The target is the cyanobacterial chromophore lyase CpcS/CpeS, or possibly one domain of it: MQIAEFVEQSLGRWRSQRSGHNLAFQHFEEVRSTIDISARSNDDAEVLKLCQLHDVEPDSIASPFHMEWEGESDWDEDESPRGNCLLVPIPNSHDPSRGLLLRSQGYAETIPSVGRYVFTEEGMFVLATEYDRAAAEERIWFATENLRFRVSTIKTSNGTGILTASFASEVRSLSG

Our starting design is a 63-residue minibinder: MSEEERKLFEKYLEEMFEYQRRNMRRLLREAGYDDEEIEEYVQLMIRDFRRIFRELLEEEERR

Structure prediction before any mutation:
Amino acid sequence: MQIAEFVEQSLGRWRSQRSGHNLAFQHFEEVRSTIDISARSNDDAEVLKLCQLHDVEPDSIASPFHMEWEGESDWDEDESPRGNCLLVPIPNSHDPSRGLLLRSQGYAETIPSVGRYVFTEEGMFVLATEYDRAAAEERIWFATENLRFRVSTIKTSNGTGILTASFASEVRSLSG
Amino acid sequence: MSEEERKLFEKYLEEMFEYQRRNMRRLLREAGYDDEEIEEYVQLMIRDFRRIFRELLEEEERR
């Protein structure tokens, strides 16, 4: 699988059940959310602005997309965790199974960031993003076109190891 | 890892997998999957998550 097919398969609305773990203390918590993934055009103003910020030529863009997520609220309409991120893949011209992923928002910070992705031989999407004090890795793979799994980790870059891990199941919302 | 730590880890894993099984069954039923499909995909999920979890712990122990 390569990035264009991966993004196309990712489009839509997903229901996610995630467990987050502090690996040192072996504790977990559960988070449910809705994730909306939609395509963006290569000439979208925000896509081009993100490329310019990172000195990336727009000609190298493939399949920009936008993610929007919202935690499932309970009874009181308490404000649910929500966020969004614009993502712009830049495939490697010599190896289409890998590339860069420009992000409008990082995991722990509100500033733009750049990740490196690779597809394994089995078709798993692996994304690594490095920050000043932390590194994130994300693994995503499809069991079917409507069911995918995600594992994420955050590690300190100061060599203290893995801080948290997240395991998620994501099921596409079927429209009537 | 001490024997006590290993036992606590195994208990923690089984509790986590129980939550994942329960929630995955619910999500798949709401999405219209039948019982045979649900059991198949729940088993795939647990197998893959267990493998990856073990890999993550092995990386942590090497640090």
């Amino acid at each position: 699988m390569q990035i264009a097919e991966f993004v196309e398969q990712s489009l839509g609305r997903w229901r996610s059940q995630r467990s987050g773990h502090n690996l040192a203390f072996q504790h977990f918590e559960e988070v449910r959310s809705t994730i909306d993934i939609s395509a963006r055009s290569n000439d979208d103003a925000e896509v081009l602005k993100l490329c310019q910020l990172h000195d990336v030529e727009p000609d190298s863009i493939a399949s920009p997309f936008h993610m929007e997520w919202e935690g499932e609220s309970d009874w009181d309409e308490d404000e649910s965790p929500r966020g969004n991120c614009l993502l712009v893949p830049i495939p490697n011209s010599h190896d289409p199974s890998r590339g860069l992923l420009l992000r409008s928002q990082g995991y722990a910070e509100t500033i733009p960031s750049v990740g490196r992705y690779v597809f394994t031989e089995e078709g798993m999407f692996v994304l690594a993003t490095e920050y000043d004090r932390a590194a994130a890795e994300e693994r995503i793979w499809f069991a079917t076109e409507n069911l995918r799994f995600r594992v994420s980790t955050i590690k300190t870059s100061n060599g203290t190891g893995i801080l948290t891990a997240s395991f998620a199941s994501e099921v596409r919302s079927l429209s009537g | 890892m001490s024997e006590e730590e290993r036992k606590l880890f195994e208990k923690y894993l089984e509790e986590m997998f129980e939550y994942q099984r329960r929630n995955m069954r619910r999500l798949l039923r709401e999405a219209g999957y039948d019982d045979e499909e649900i059991e198949e995909y729940v088993q795939l999920m647990i197998r893959d998550f267990r493998r990856i979890f073990r890999e993550l712990l092995e990386e942590e122990e090497r640090r």

The site lies mostly on the target's strands. The binder's first helix runs past target His21, Phe28 and Arg15, while its second covers a hydrophobic patch of target Trp141, Phe149, Val151 and Phe167. All structures and binding effects here are model predictions, and experiments might tell a different story.

We begin with Tyr33→Ile + Ile52→Tyr + Arg63→Gln, which is predicted to bind far more weakly, so we keep the starting design. Binder Ile52 rests against target Trp141, Val151 and Phe167, where a tyrosine may be too bulky. The mutant has no reliable modelled pose, however, so we cannot trace the cause.

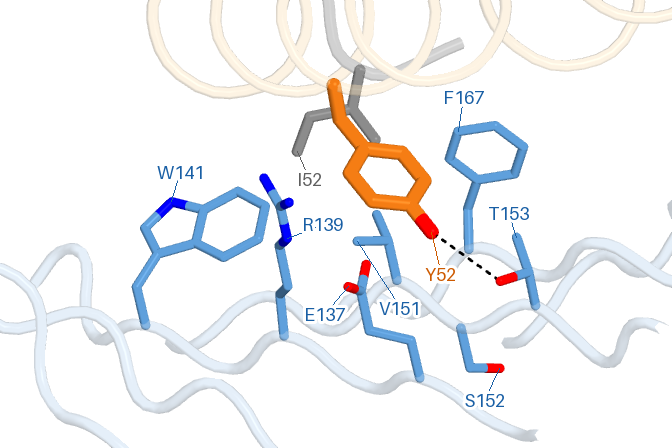
Ile52→Tyr near target Trp141, Val151 and Phe167, with the old side chain gray, the new one orange and target residues blue. Here and below, any dashes link polar atoms that lie close in one sampled model; the discussion ignores those that don't recur across predictions.

Glu15→Asn + Asn23→Arg + Ala31→Leu is predicted to be helpful and becomes the best design so far. Binder Arg23 adds a salt bridge to target Glu30, despite nearby target Arg32. Leu31 packs against target Arg15, Val171 and Ser173, gaining reach over the alanine. These gains plausibly outweigh position 15 losing contact with target Phe28.

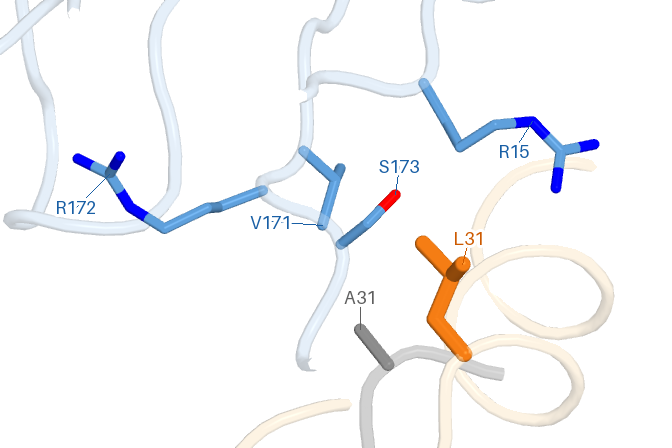
Ala31→Leu beside target Arg15, Val171 and Ser173.

With Glu30→Gln + Phe53→Trp + Leu56→His, predicted binding is much weaker, and we discard the mutant. No dependable pose emerges. Glutamine cannot keep the salt bridge to target Arg15, and the other mutations put a larger ring and a polar ring where the binder meets target Phe167. Any of these could be responsible.

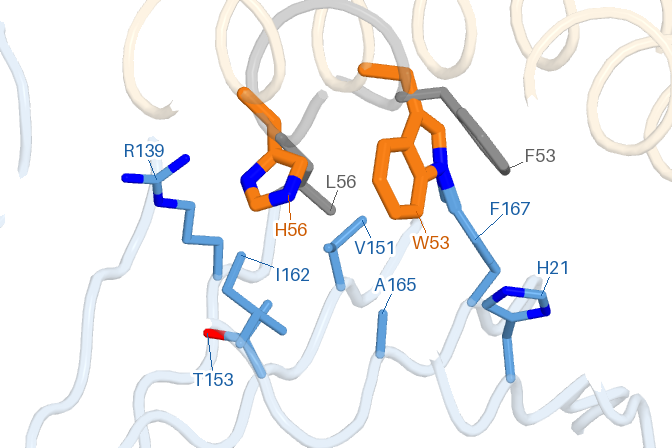
Leu56→His and Phe53→Trp near target His21, Thr153 and Phe167.

Met16→Ile + Met24→Leu + Arg26→Glu comes out ahead in the prediction, and we carry all three forward. Binder Ile16 settles against target His21 and Phe28, where methionine had only grazed the histidine. Leu24 trades target Val171 for Ser169. Glu26 only brushes target Arg32, though its negative charge may suit that basic neighborhood.

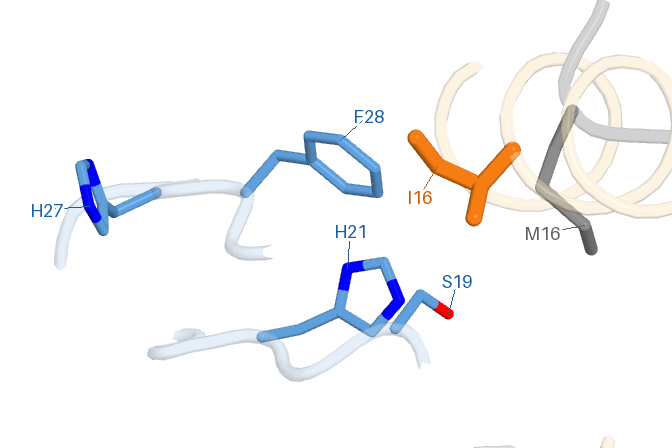
Met16→Ile beside target His21 and Phe28.

Phe9→Arg + Leu27→Lys + Leu28→Ile is computed to be unfavorable and is set aside. Positions 9 and 28 keep their partners. Binder Lys27 pairs with target Glu72 but brings positive charge close to target Arg15, and binder Glu30 loses its salt bridges to target Arg15 and Arg32. Disturbing that network may be the cost.

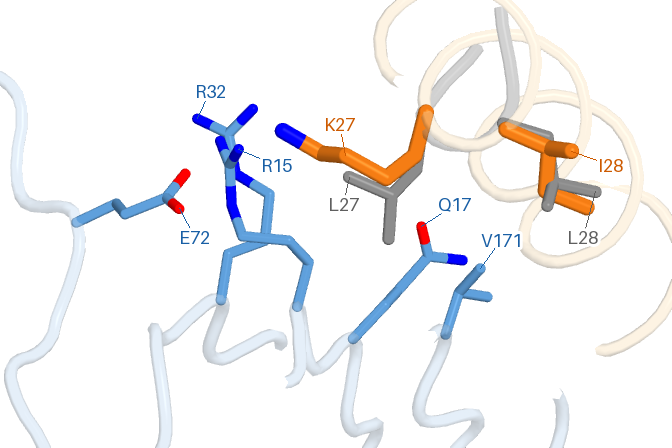
Leu27→Lys and Leu28→Ile near target Arg15, Glu72 and Val171.

Ile16→Met + Leu27→Glu + Asp48→Glu also comes out behind in the prediction. Binder Glu27 forms salt bridges with target Arg15 and Arg32, and Glu48 preserves the hydrogen bond to target Trp141. But Met16 leaves target His21 and Phe28, and binder Tyr19 loses contacts too. Here, matching charges are not enough to displace the best design so far.

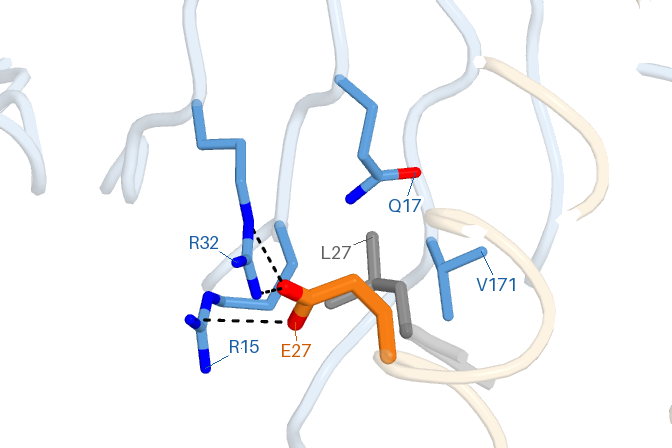
Leu27→Glu beside target Arg15, Gln17 and Arg32.

Phe17→Leu + Tyr33→Arg + Phe49→Leu is predicted to be harmful, and we drop it. Binder residue 17 loses target Phe167, while Arg33 keeps a backbone hydrogen bond but none of the tyrosine's packing. Leu49 gains target Trp141 but gives up Phe149, Val151 and Ala168, suggesting that a ring covers this patch better.

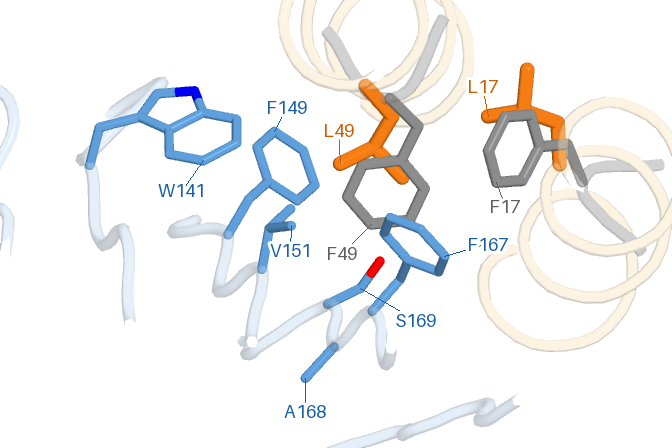
Phe49→Leu and Phe17→Leu near target Trp141, Phe149 and Phe167.

For Glu26→Gln + Leu31→Phe + Glu59→Lys, predicted binding is weaker, so nothing is kept. Binder Phe31 extends to target Arg172 and Ser173, but the mutant removes two acids. Reversing the charge at binder position 59 breaks salt bridges to target Arg139 and Lys155, a likely contributor.

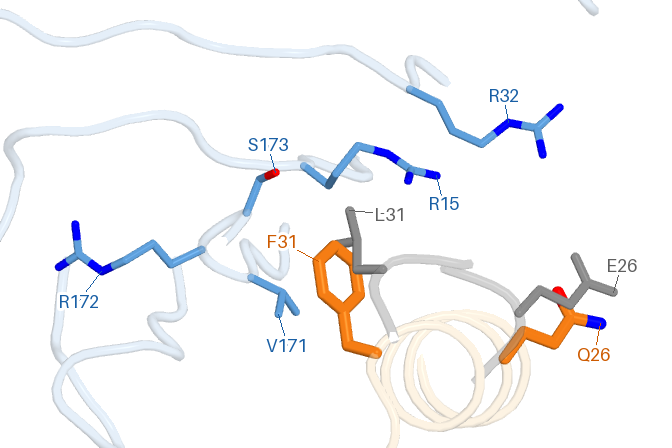
Leu31→Phe and Glu26→Gln near target Arg15, Arg32 and Val171.

Glu3→Pro + Tyr12→Ala + Tyr19→Arg is predicted to bind more tightly and is now the best design so far. Binder Arg19 still lies against target Phe28 and turns a hydrogen bond with target Glu30 into a salt bridge. That may compensate for Ala12 giving up hydrogen bonds to target His21 and Gln26. Pro3 stays off the interface.

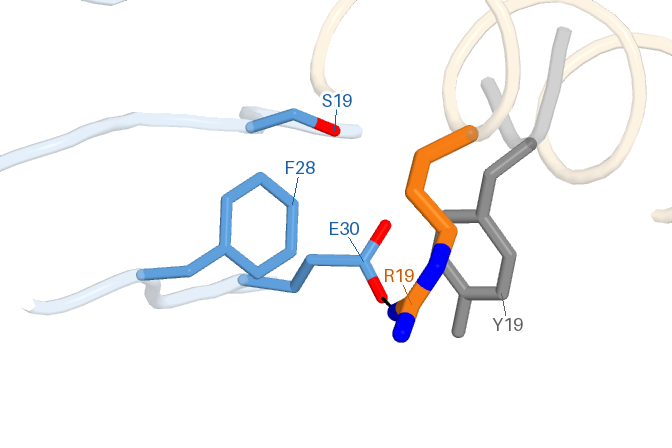
Tyr19→Arg beside target Phe28 and Glu30.

Phe9→Leu + Asn15→His + Phe17→Leu is computed to be favorable, and we adopt it. Binder His15 keeps target Phe28 and adds a hydrogen bond to target His21, a plausible source of the gain. Leu9 retains target Ile162 but releases Leu23. Binder position 17 had already lost its target contact, so shrinking it probably costs little.

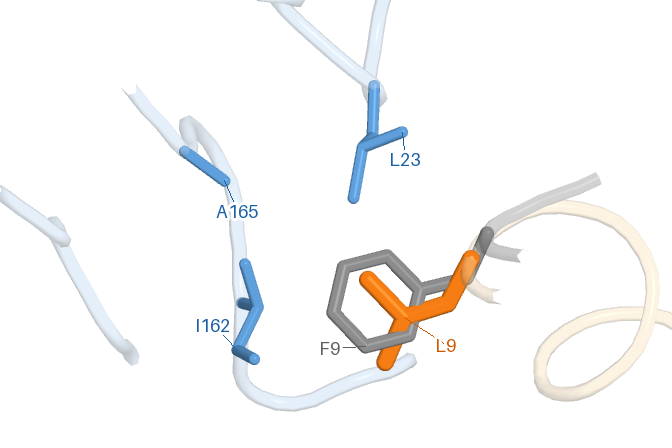
Phe9→Leu near target Leu23 and Ile162.

Leu13→Phe + Leu44→Ala + Phe53→Ala is predicted to be harmless but no help, so we stay where we are. Binder positions 13 and 53 lose target Phe167, and position 44 loses target Ala143. The contacts do not explain why so much lost packing is tolerated.

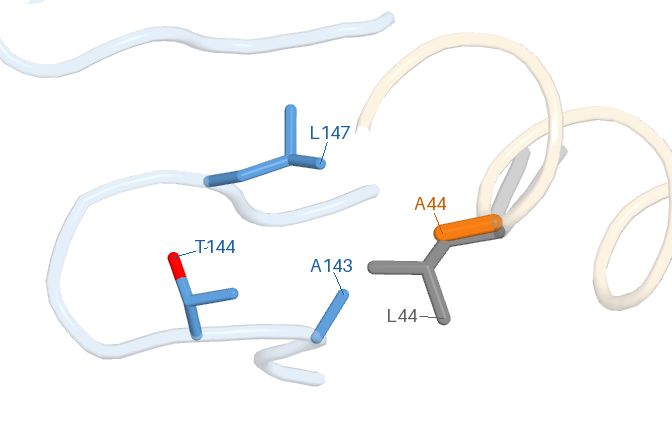
Leu44→Ala beside target Ala143, Thr144 and Leu147.

Leu27→Met + Phe49→Tyr + Leu56→Tyr is predicted to bind more weakly and is not retained. Binder Met27 reaches further across the target, and Tyr56 gains a hydrogen bond to target Thr153 while losing Phe167. Tyr49 loses target Trp141 and Phe149, perhaps because its hydroxyl fits poorly in that nonpolar patch.

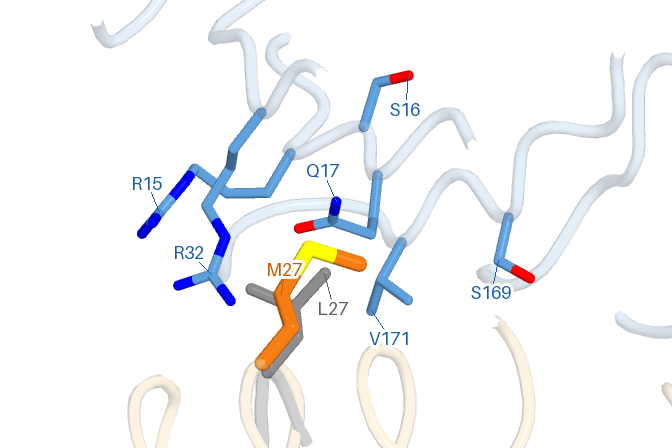
Leu27→Met near target Arg15, Gln17, Arg32 and Val171.

Ala12→Met + Leu27→Phe + Arg63→Gln falls far behind in the prediction, and we leave it. Binder Met12 adds target Leu23, Phe27 exchanges target Arg32 for Ser16 and Gln17, and Gln63 loses target Gly161. Binder Tyr41 and Leu44 also lose contacts, so extra bulk may shift the binder, though these changes hardly account for so large a drop.

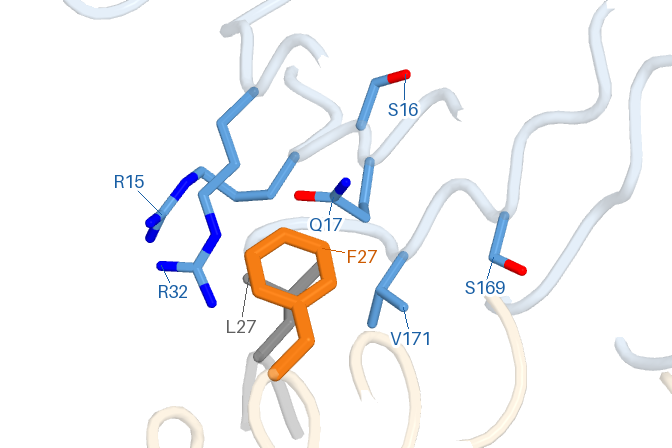
Leu27→Phe near target Ser16, Gln17 and Arg32.

Glu5→Gln + Tyr41→Phe + Arg51→Glu leaves predicted binding about the same and is not adopted. Binder Phe41 keeps target Leu147 but loses Thr144, including the hydrogen bond, which therefore looks dispensable. Binder positions 5 and 51 are at most on the fringe of the interface.

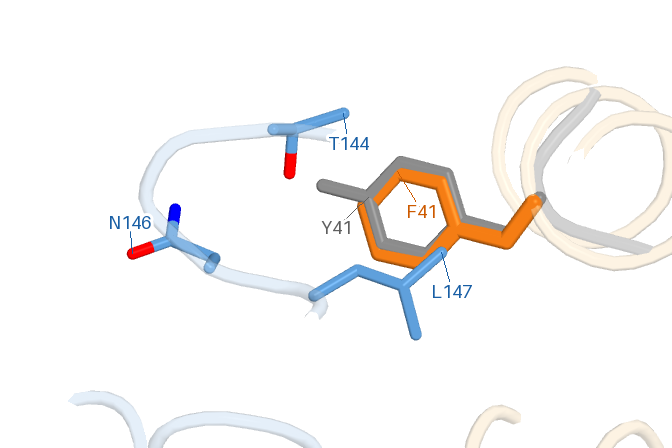
Tyr41→Phe beside target Thr144 and Leu147.

Arg19→Ile + Arg23→Gln + Glu60→His is computed to be unfavorable, so the best design so far stands. Both binder salt bridges to target Glu30 disappear, as does the one from position 60 to target Lys155. A new hydrogen bond from binder Gln23 to target Arg32 apparently cannot compensate.

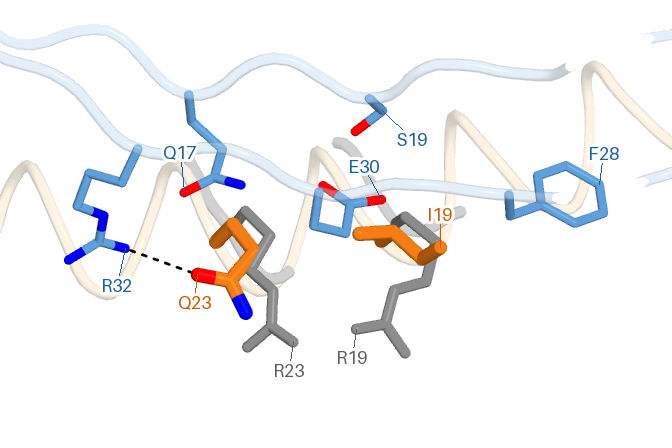
Arg23→Gln and Arg19→Ile near target Phe28, Glu30 and Arg32.

Leu8→Glu + Tyr41→Phe + Ile52→Thr comes out level in the prediction and is not carried forward. Binder Phe41 again loses target Thr144, and position 8 had little contact to lose. Thr52 releases target Trp141 but holds Val151 and Phe167, perhaps because it shares isoleucine's branched shape.

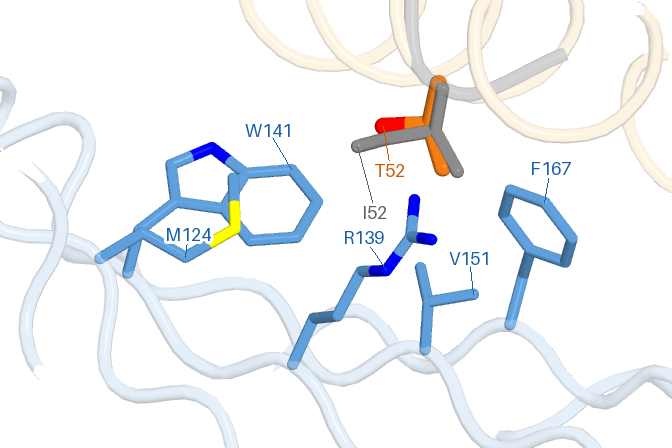
Ile52→Thr near target Trp141, Val151 and Phe167.

Glu26→Asp + Leu27→Phe + Met45→Pro is predicted to be very harmful and is rejected. There is no trustworthy pose to inspect. Proline may disrupt the binder's second helix where Met45 meets target Phe149, and Phe27 has already appeared in a large predicted loss, but we cannot separate their effects.

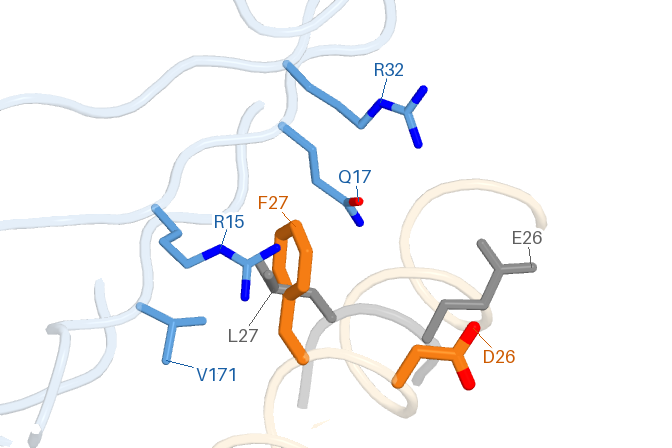
Leu27→Phe and Glu26→Asp near target Arg15, Arg32 and Val171.

The overall best is thus the design reached with Phe9→Leu + Asn15→His + Phe17→Leu, which also carries the three earlier adopted sets. It has a confidently modelled interface and is predicted to bind far more tightly than the start.

Its sequence is: MSPEERKLLEKALEHILERQRRRLRELLRELGYDDEEIEEYVQLMIRDFRRIFRELLEEEERR

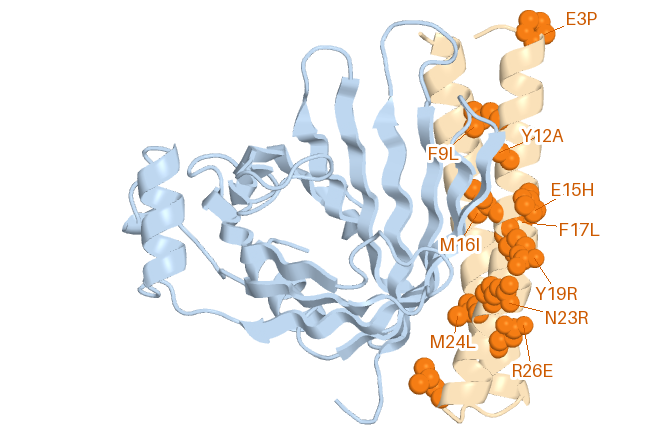
The final complex, with the target pale blue, the binder pale orange and side chains that differ from the start as orange spheres.

So what does this target want? Since the mutations came in groups, our lessons about single positions are inferences. The predictions favor nonpolar cover for the target's Trp141, Phe149, Val151 and Phe167, with phenylalanine at binder position 49, a compact branched residue at 52 and leucine at 56. On the first helix, they favor Ile16 and His15 by target His21, and leucines at 27 and 31 against target Arg15 and Val171. Binder Gln20 hydrogen-bonds to the strands in between, though it was never varied.

Around this packing, the predictions favor complementary charge: binder arginines at 19 and 23 for target Glu30, binder Glu30 for target Arg15 and Arg32, and binder Glu59 and Glu60 for target Arg139 and Lys155. The binder's Tyr41 hydroxyl and its side chains at 44 and 53 appear negotiable. The changes to avoid, as far as the predictions go, are removing those salt bridges, replacing Leu27 or Phe49, placing bulky or polar rings on the hydrophobic patch, and putting proline inside the second helix.